# Side-chain changes in a minibinder against a DUF192 protein

The surface covered by the binder is a patch of strands and loops, rich in aromatic side chains, on a DUF192 domain-containing protein from Bdellovibrionales. The binder is a 74-residue minibinder that meets this patch with both strands and helices. All structures and binding outcomes here are predicted by a model, and none is measured in an assay.

Target sequence: MKQMWNKTQNTVLVPHLEVATAFVDRGVGLLKRASLNEQEGLWINPCNSIHTFFMKFSIDCIFVTKDLVVDDLVENVAPWKVVFPRWRSRSVIELPSGSIRKSNVKKGDQLNVVS

Starting binder sequence: DKEESPLGYDEENGLEMKLIYDKEKDTATLVMEANGKKLEITFDAEDGETDSAESRAFVKEFFKEAGLEELFNQ

Here is the predicted structure of the unmutated complex.
């Protein structure tokens, strides 16, 4: 089971991290799900933009650099949106809406994947 | 002076989605292609708004024409 750790804050950001490697699975990643629970997150790598077409719930998005430093935070992305590329980011973590606020994650935080 | 950003790819269904950003015009174009069908929608990047009744209809019709509406059936 993989986790996303926030090294800067010494906390677990995503307890149950699902990984989508390469863009092959991004088109339908969260689209088949009715929900994400509080413990779940999807890390899409590589990725610097997303869409929420056909989704049934809102999400939070954390854009991170190649070194997993938080580049941008986008809260409460509604269905039927396109989130334009963050050109310094290399991957995106998708979380339940409200996760950014609850975790207090900040731009510049250093993240780490733990197996 | 255009940059592409892969937005999605589903190999099983032959679906490709990408954004083409035009630096000169400051626009982002959504390009979706599957099963011989293609959709292009251009957004003004300054506005940032991508949701409208028209854009939803275009996206829904693309998936229907491409035979992929079952991926998102309610």

At the outset, the binder's strands lie against target residues that include Ser49 to Phe53 and Val82 to Trp87, while its first helix covers the target's Phe54 and Trp80. Each trial changes the binder and is compared with the baseline, the best design up to that point.

## 1. p.Glu49Gln

Judged against the starting design, p.Glu49Gln confers improved predicted binding. In a binder loop, Glu49 forms a salt bridge with target Lys81. Gln49 hydrogen-bonds to that lysine instead and packs against it and target Val83, while binder Leu19 and Phe43 gain contact with target Phe84. Closer packing may outweigh the lost charge pair. The change is carried forward.

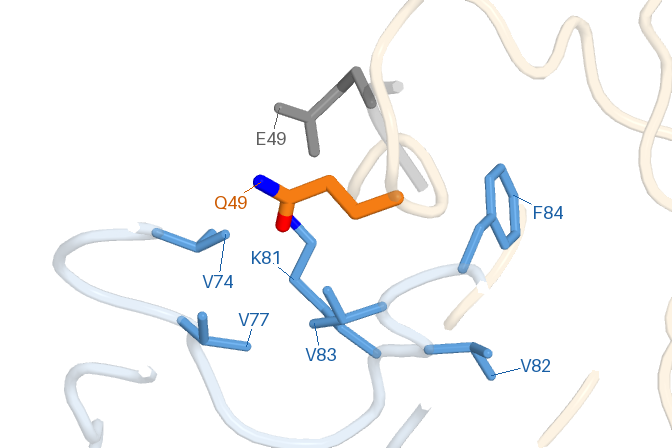
Close-up of p.Glu49Gln near target Lys81 and Val83, with the earlier binder laid onto the new pose (old side chain gray, new orange, target residues blue). Dashes in these pictures mark polar contacts in a single prediction; some don't hold up in repeat predictions, and the text doesn't count them.

## 2. p.Leu19Met and p.Met32Thr

The variant carrying p.Leu19Met and p.Met32Thr is predicted to be a far weaker binder than the baseline. Both positions lie in binder strands, where Leu19 contacts target Val82, Phe84 and Pro85, and Met32 contacts target Phe53. The model cannot place the variant reliably, so the new contacts are unknown and neither change can be singled out. Both are discarded.

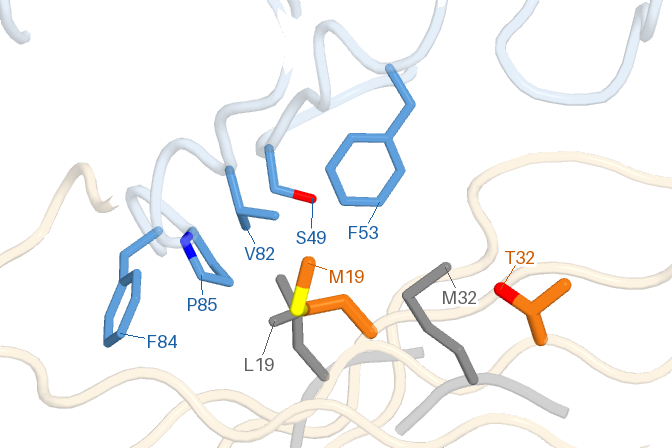
Positions of p.Leu19Met and p.Met32Thr, with target Phe53, Val82, Phe84 and Pro85.

## 3. p.Pro6Asn

Modelled with the target, the p.Pro6Asn variant seemingly binds more weakly than the baseline. Pro6, in the binder's first strand, only grazes target Ser49. Asn6 makes a backbone hydrogen bond to target Arg26, but binder Thr50 loses one to target Lys81. This exchange does not clearly explain the decline, although proline's rigidity may help shape the strand. Pro6 stays.

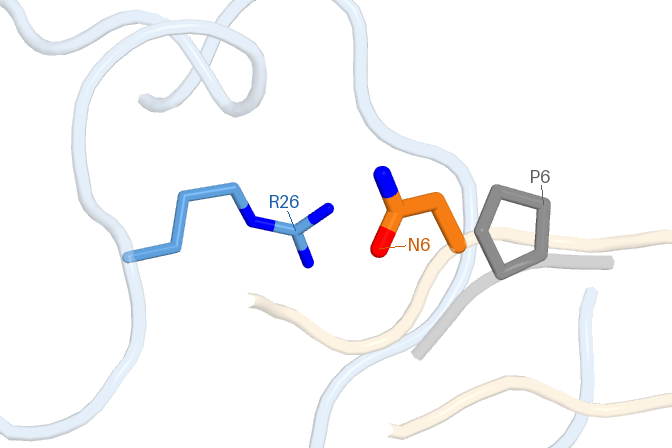
Close-up of p.Pro6Asn beside target Arg26.

## 4. p.Glu3Arg

Per the model, binding after p.Glu3Arg moves upward from the baseline. Both side chains at this first-strand position pack against target Trp87, and binder Gln74 loses a backbone hydrogen bond to target Lys56. A positive guanidinium group may suit the indole ring better than a carboxylate, though the contacts alone do not establish this. Arg3 joins the baseline.

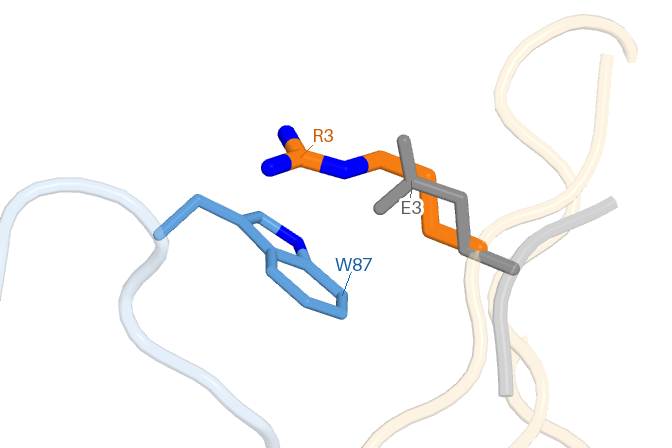
Close-up of p.Glu3Arg beside target Trp87.

## 5. p.Leu19Val and p.Arg56Lys

Together, p.Leu19Val and p.Arg56Lys confer improved predicted binding over the baseline. Val19 keeps target Pro85 but no longer reaches Val82 or Phe84. In the binder's first helix, Lys56 rests on target Trp80 as arginine does. The reduced contact leaves the gain unexplained, although valine generally favors strands. Both changes are kept, with the credit undivided.

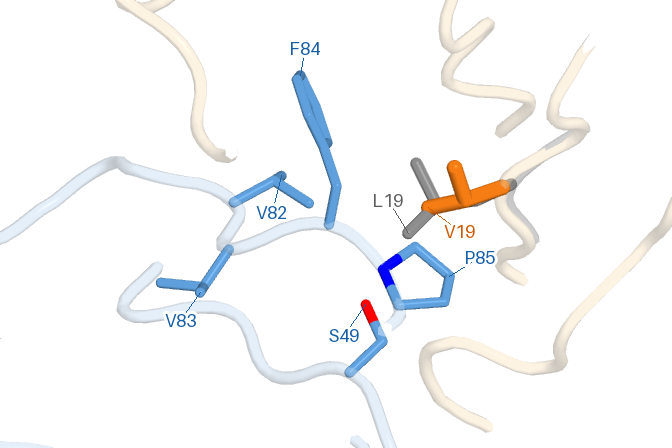
Close-up of p.Leu19Val with target Val82, Phe84 and Pro85.

## 6. p.Tyr21Gln and p.Gly48Asn

With p.Tyr21Gln and p.Gly48Asn, the design is expected to be a weaker binder than the baseline. Gln21, in the second strand, keeps tyrosine's contact with target Trp87 and adds packing and a hydrogen bond at target Pro85. Loop residue Asn48 retains glycine's backbone bond to target Phe84 but loses that to Arg86. Binder Arg3 and Asp10 also approach like charges, target Arg90 and Asp25. Repulsion and the loss of an aromatic ring may both contribute. Neither change is kept.

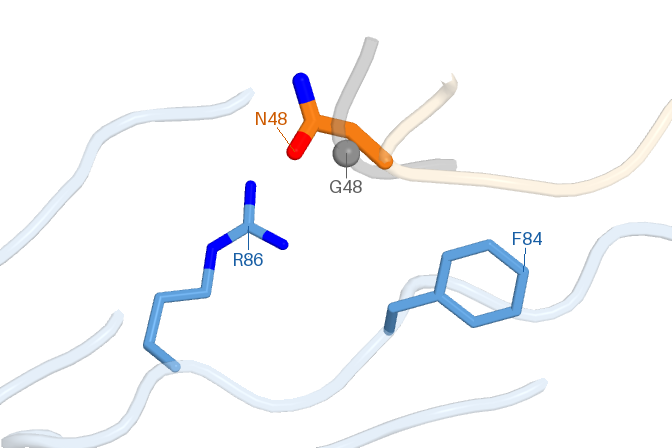
Close-up of p.Gly48Asn with target Phe84 and Arg86.

## 7. p.Gly8Glu

The modelled p.Gly8Glu variant is seemingly a far weaker binder than the baseline. Gly8, in the first strand, has no consistent target contact, yet with glutamate the model finds no dependable binding arrangement. The position may lack room for a charged side chain or require glycine's backbone freedom. Gly8 remains.

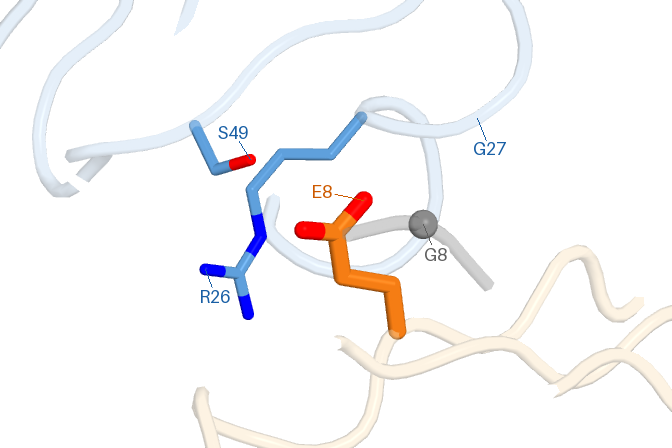
Close-up of p.Gly8Glu near target Arg26, Gly27 and Ser49, with the variant laid onto the baseline pose.

## 8. p.Leu7Phe and p.Val19Ile

After p.Leu7Phe and p.Val19Ile, computed binding falls far below the baseline. Leu7, in the first strand, fits against target Ser49, Ile50, His51 and Val82. Phe7 loses Val82, as does binder Leu30, whereas Ile19 gains it. Since leucine is tolerated at position 19, the bulky ring at 7 is the likelier cause, but the pair does not prove it. Both are dropped.

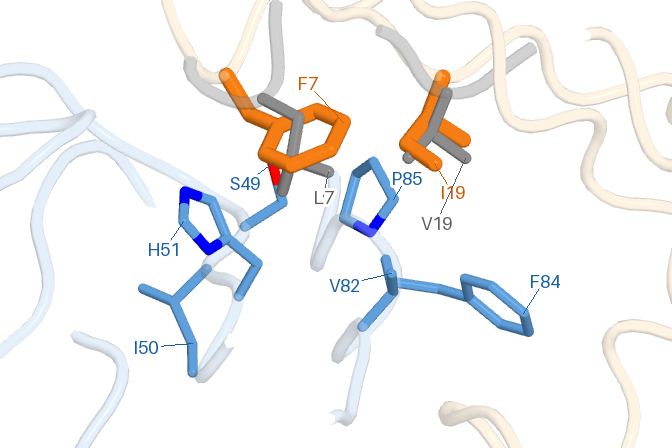
Close-up of p.Leu7Phe and p.Val19Ile with target Ser49, Ile50, His51, Val82 and Pro85.

## 9. p.Phe43Tyr and p.Ala45Val

Against the baseline, p.Phe43Tyr with p.Ala45Val confers diminished predicted binding. Position 43, in the fourth strand, packs against target Phe84 with either ring, and loop position 45 only brushes it in both designs. The added hydroxyl and methyl groups bring no new contact, and the cause of the decline is unclear. The baseline stands.

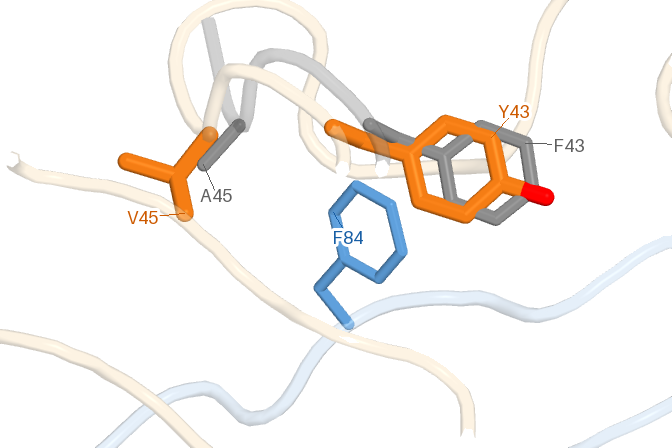
Close-up of p.Phe43Tyr and p.Ala45Val beside target Phe84.

## 10. p.Leu7Met

As a variant of the baseline, p.Leu7Met is predicted to be a far weaker binder. Met7 keeps target Ile50, His51 and Val82 but loses Ser49. This isolated change suggests that hydrophobicity is not enough: leucine's branched shape apparently fits the site in a way that flexible methionine does not, nor probably phenylalanine. Leu7 is retained.

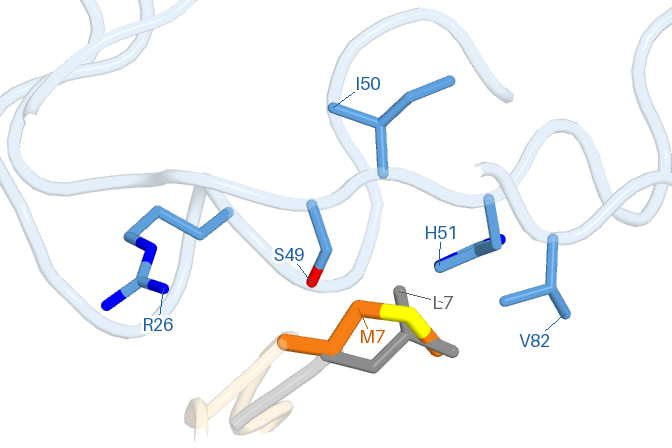
Close-up of p.Leu7Met with target Ser49, Ile50, His51 and Val82.

## 11. p.Ser5Phe and p.Lys56Arg

Modelled in complex, the variant with p.Ser5Phe and p.Lys56Arg appears to bind far more weakly than the baseline. Ser5, in the first strand, hydrogen-bonds to target Asn48 and nestles against Pro85 and Trp87, while binder Lys56 lies on target Trp80. The variant has no trustworthy pose. Because earlier designs accommodate Arg56, suspicion falls on Phe5, which is large and lacks serine's hydroxyl. Neither change is adopted.

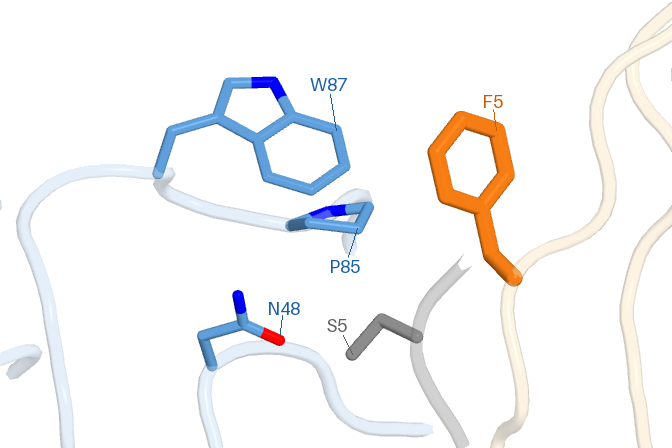
Position of p.Ser5Phe, with target Asn48, Pro85 and Trp87.

## 12. p.Gln74Ala

Per the model, binding after p.Gln74Ala stays about level with the baseline. The binder's terminal Gln74 skims target Lys56, and Ala74 skims target Leu31 instead. Such marginal contacts suggest that this side chain contributes little. Gln74 stays.

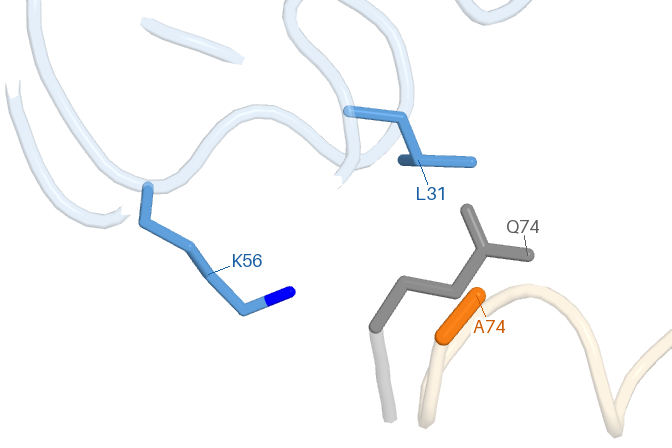
Close-up of p.Gln74Ala with target Leu31 and Lys56.

## 13. p.Lys60Phe and p.Leu71Ala

Relative to the baseline, p.Lys60Phe with p.Leu71Ala confers improved predicted binding. In the first helix, Lys60 contacts only target Trp80, whereas Phe60 spans Trp80 and Phe54. In the second helix, Ala71 gives up leucine's contact with target Phe54. Binder Asn73 now reaches that ring, and binder Ser55 hydrogen-bonds to the backbone of target Trp80. An aromatic side chain plausibly suits this aromatic pair, though neither change is tested alone. Both enter the baseline.

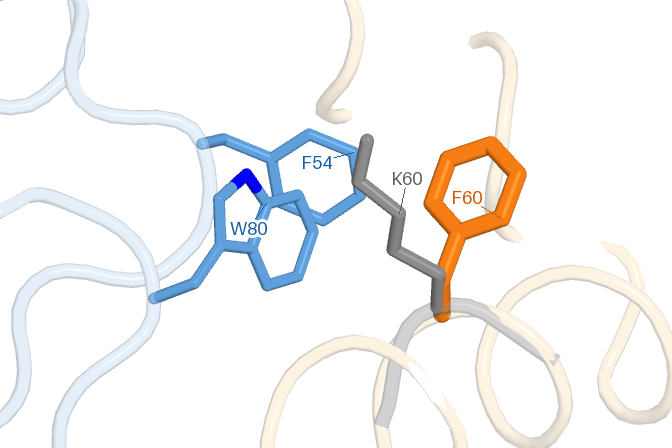
Close-up of p.Lys60Phe with target Phe54 and Trp80.

## 14. p.Tyr21Pro

The p.Tyr21Pro variant is computed to be a far weaker binder than the baseline. Pro21 still contacts target Trp87, but distant contacts disappear, including binder Gln49 with target Val83 and binder Ser52 with target Pro79. Proline lacks both an aromatic ring and a backbone NH, and may distort the second strand. Tyr21 remains.

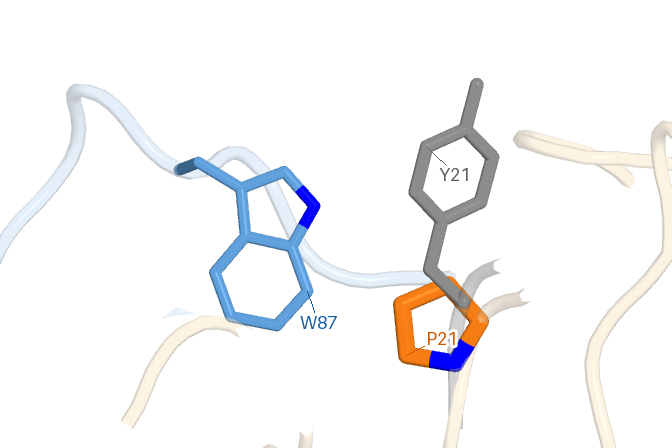
Close-up of p.Tyr21Pro beside target Trp87.

## 15. p.Leu7His and p.Gln49Phe

In the model, the variant combining p.Leu7His and p.Gln49Phe seemingly binds far more weakly than the baseline. The binder shifts, and His7 leaves leucine's site to graze target Pro46 and Asn48. Phe49 trades target Lys81 and Val83 for Phe53, Trp80 and Val82, and binder Ser5 loses its bond to target Asn48. The result fits the sensitivity of position 7, but Phe49 may share responsibility. Both are discarded.

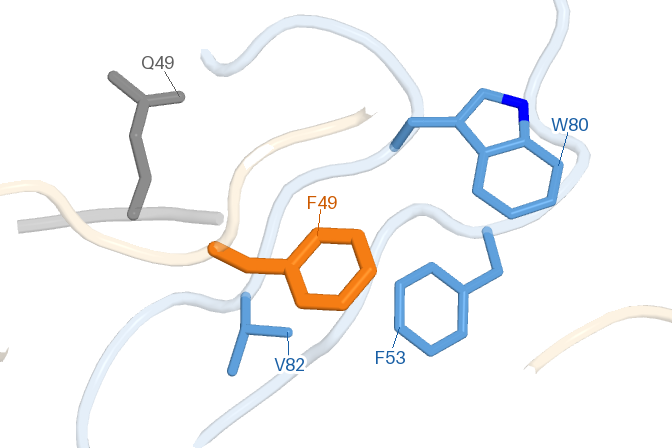
Close-up of p.Gln49Phe with target Phe53, Trp80 and Val82, the earlier binder laid onto the new pose.

## 16. p.Ser5His and p.Phe63Ala

Predicted binding after p.Ser5His and p.Phe63Ala moves downward from the baseline. His5 preserves the hydrogen bond to target Asn48 but loses Trp87. In the first helix, Ala63 cannot reach target Phe54 as phenylalanine does, and binder Phe60 loses that contact too. Poorer packing at either site could account for the decline. The baseline is unchanged.

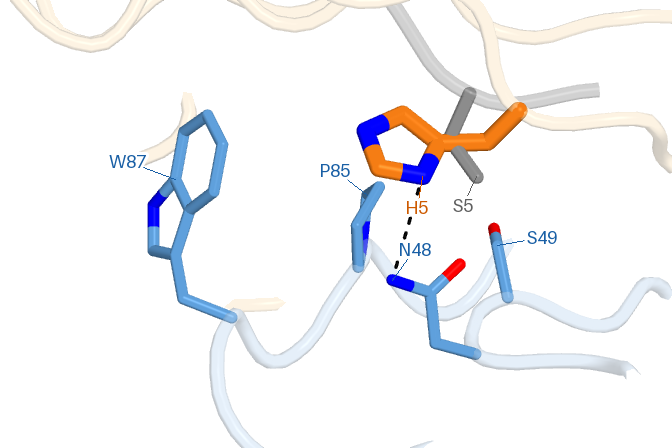
Close-up of p.Ser5His with target Asn48, Pro85 and Trp87.

## 17. p.Ser52Lys

Judged against the baseline, p.Ser52Lys confers essentially no change in predicted binding. Ser52, in the first helix, hydrogen-bonds to the backbone of target Pro79 and touches Lys81. Lys52 gives up the bond and packs along target Trp80 and Lys81, perhaps an even exchange. Binder Phe60 and Asn73 lose target Phe54 while Ala71 gains it, suggesting some latitude around that ring. Ser52 is kept.

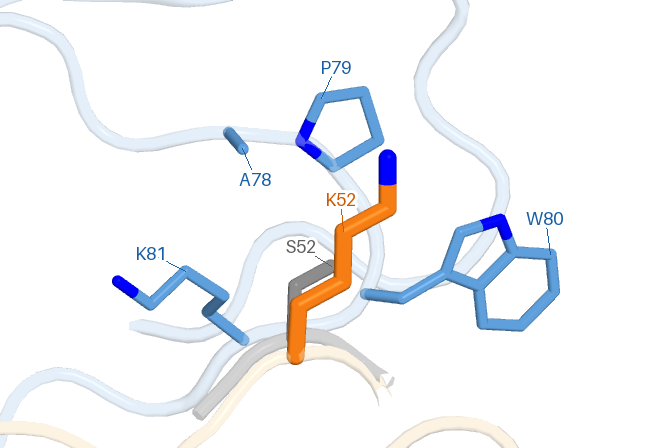
Close-up of p.Ser52Lys with target Pro79, Trp80 and Lys81.

## 18. p.Gly8Glu and p.Ser52Ala

With p.Gly8Glu and p.Ser52Ala, the design is expected to be a far weaker binder than the baseline. Glu8 contacts target Leu30 and hydrogen-bonds to His51, but the binder is displaced, and its Ser5 loses target Asn48, Pro85 and Trp87. Ala52 forfeits the bond to target Pro79. Since Lys52 loses that bond harmlessly and Glu8 is damaging alone, the glutamate is the probable cause. Neither change is carried forward.

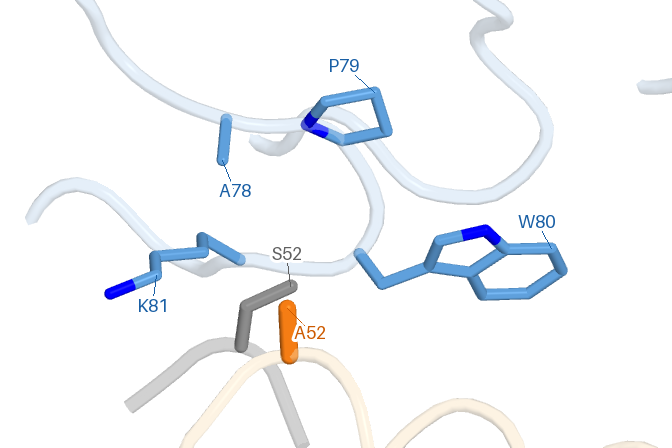
Close-up of p.Ser52Ala with target Pro79, Trp80 and Lys81.

## 19. p.Glu4Gln and p.Met17Gln

The modelled variant with p.Glu4Gln and p.Met17Gln is seemingly a far weaker binder than the baseline. Position 4 only brushes target Trp87 either way. In the second strand, Met17 packs against target His51 and Phe53, whereas Gln17 hydrogen-bonds to His51 and loses Phe53. The binder shifts, and its Leu7 and Thr50 lose packing and a hydrogen bond, respectively, at target Val82. An amide in this nonpolar site is the likelier cause, though it is not isolated. Both changes are dropped.

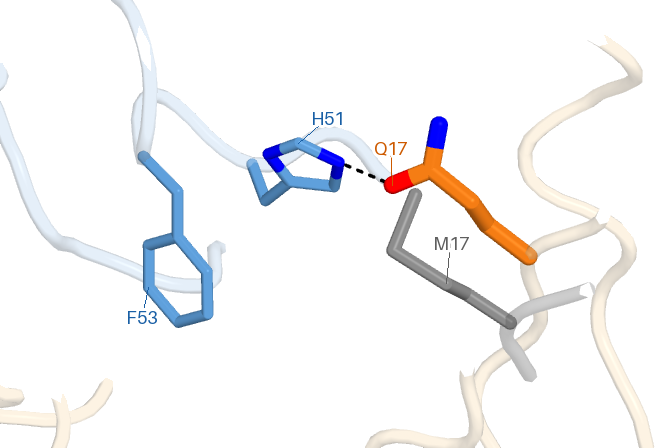
Close-up of p.Met17Gln with target His51 and Phe53.

## The best design and what the target favors

The best design is that of trial 13, carrying p.Glu3Arg, p.Leu19Val, p.Glu49Gln, p.Arg56Lys, p.Lys60Phe and p.Leu71Ala. It is predicted to bind far better than the starting design, and its interface is modelled with confidence.

Final binder sequence: DKRESPLGYDEENGLEMKVIYDKEKDTATLVMEANGKKLEITFDAEDGQTDSAESKAFVFEFFKEAGLEEAFNQ

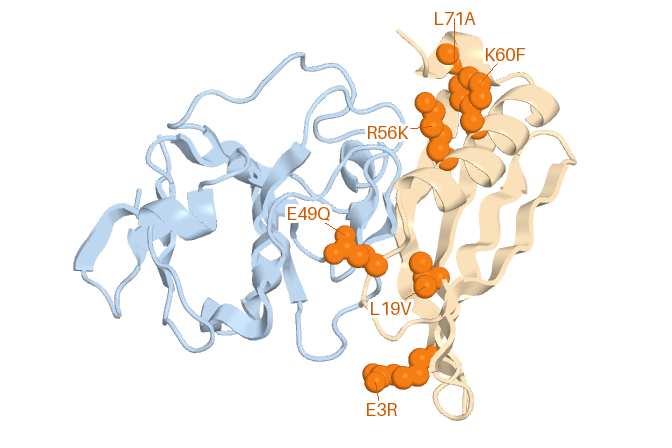
The whole final complex, with the target pale blue, the binder pale orange and side chains that differ from the start as orange spheres.

On the binder's strands, the predictions favor a precise fit: leucine at 7 against target Ser49, Ile50, His51 and Val82, glycine at 8, proline at 6, and probably a small polar residue at 5 for target Asn48. Binder Arg3 and Tyr21 suit target Trp87, and nonpolar Met17 and Val19 appear to suit target Phe53 and Pro85.

In the binder's loop, the predictions favor neutral glutamine at 49 beside target Lys81 and Val83, with Gly48 and Thr50 bonding to the target backbone at Phe84 and Val82. On the first helix, they favor a combination that includes aromatic Phe60 and Phe63 over target Phe54, with Phe60 also on Trp80. Binder positions 52 and 74 appear more permissive.

The predictions disfavor the replacements tried for binder Leu7, glutamate at 8, proline at 21 and, less certainly, bulk at 5 or a polar side chain at 17. New hydrogen bonds are not expected to compensate when the binder slips from its close packing on the target's strands.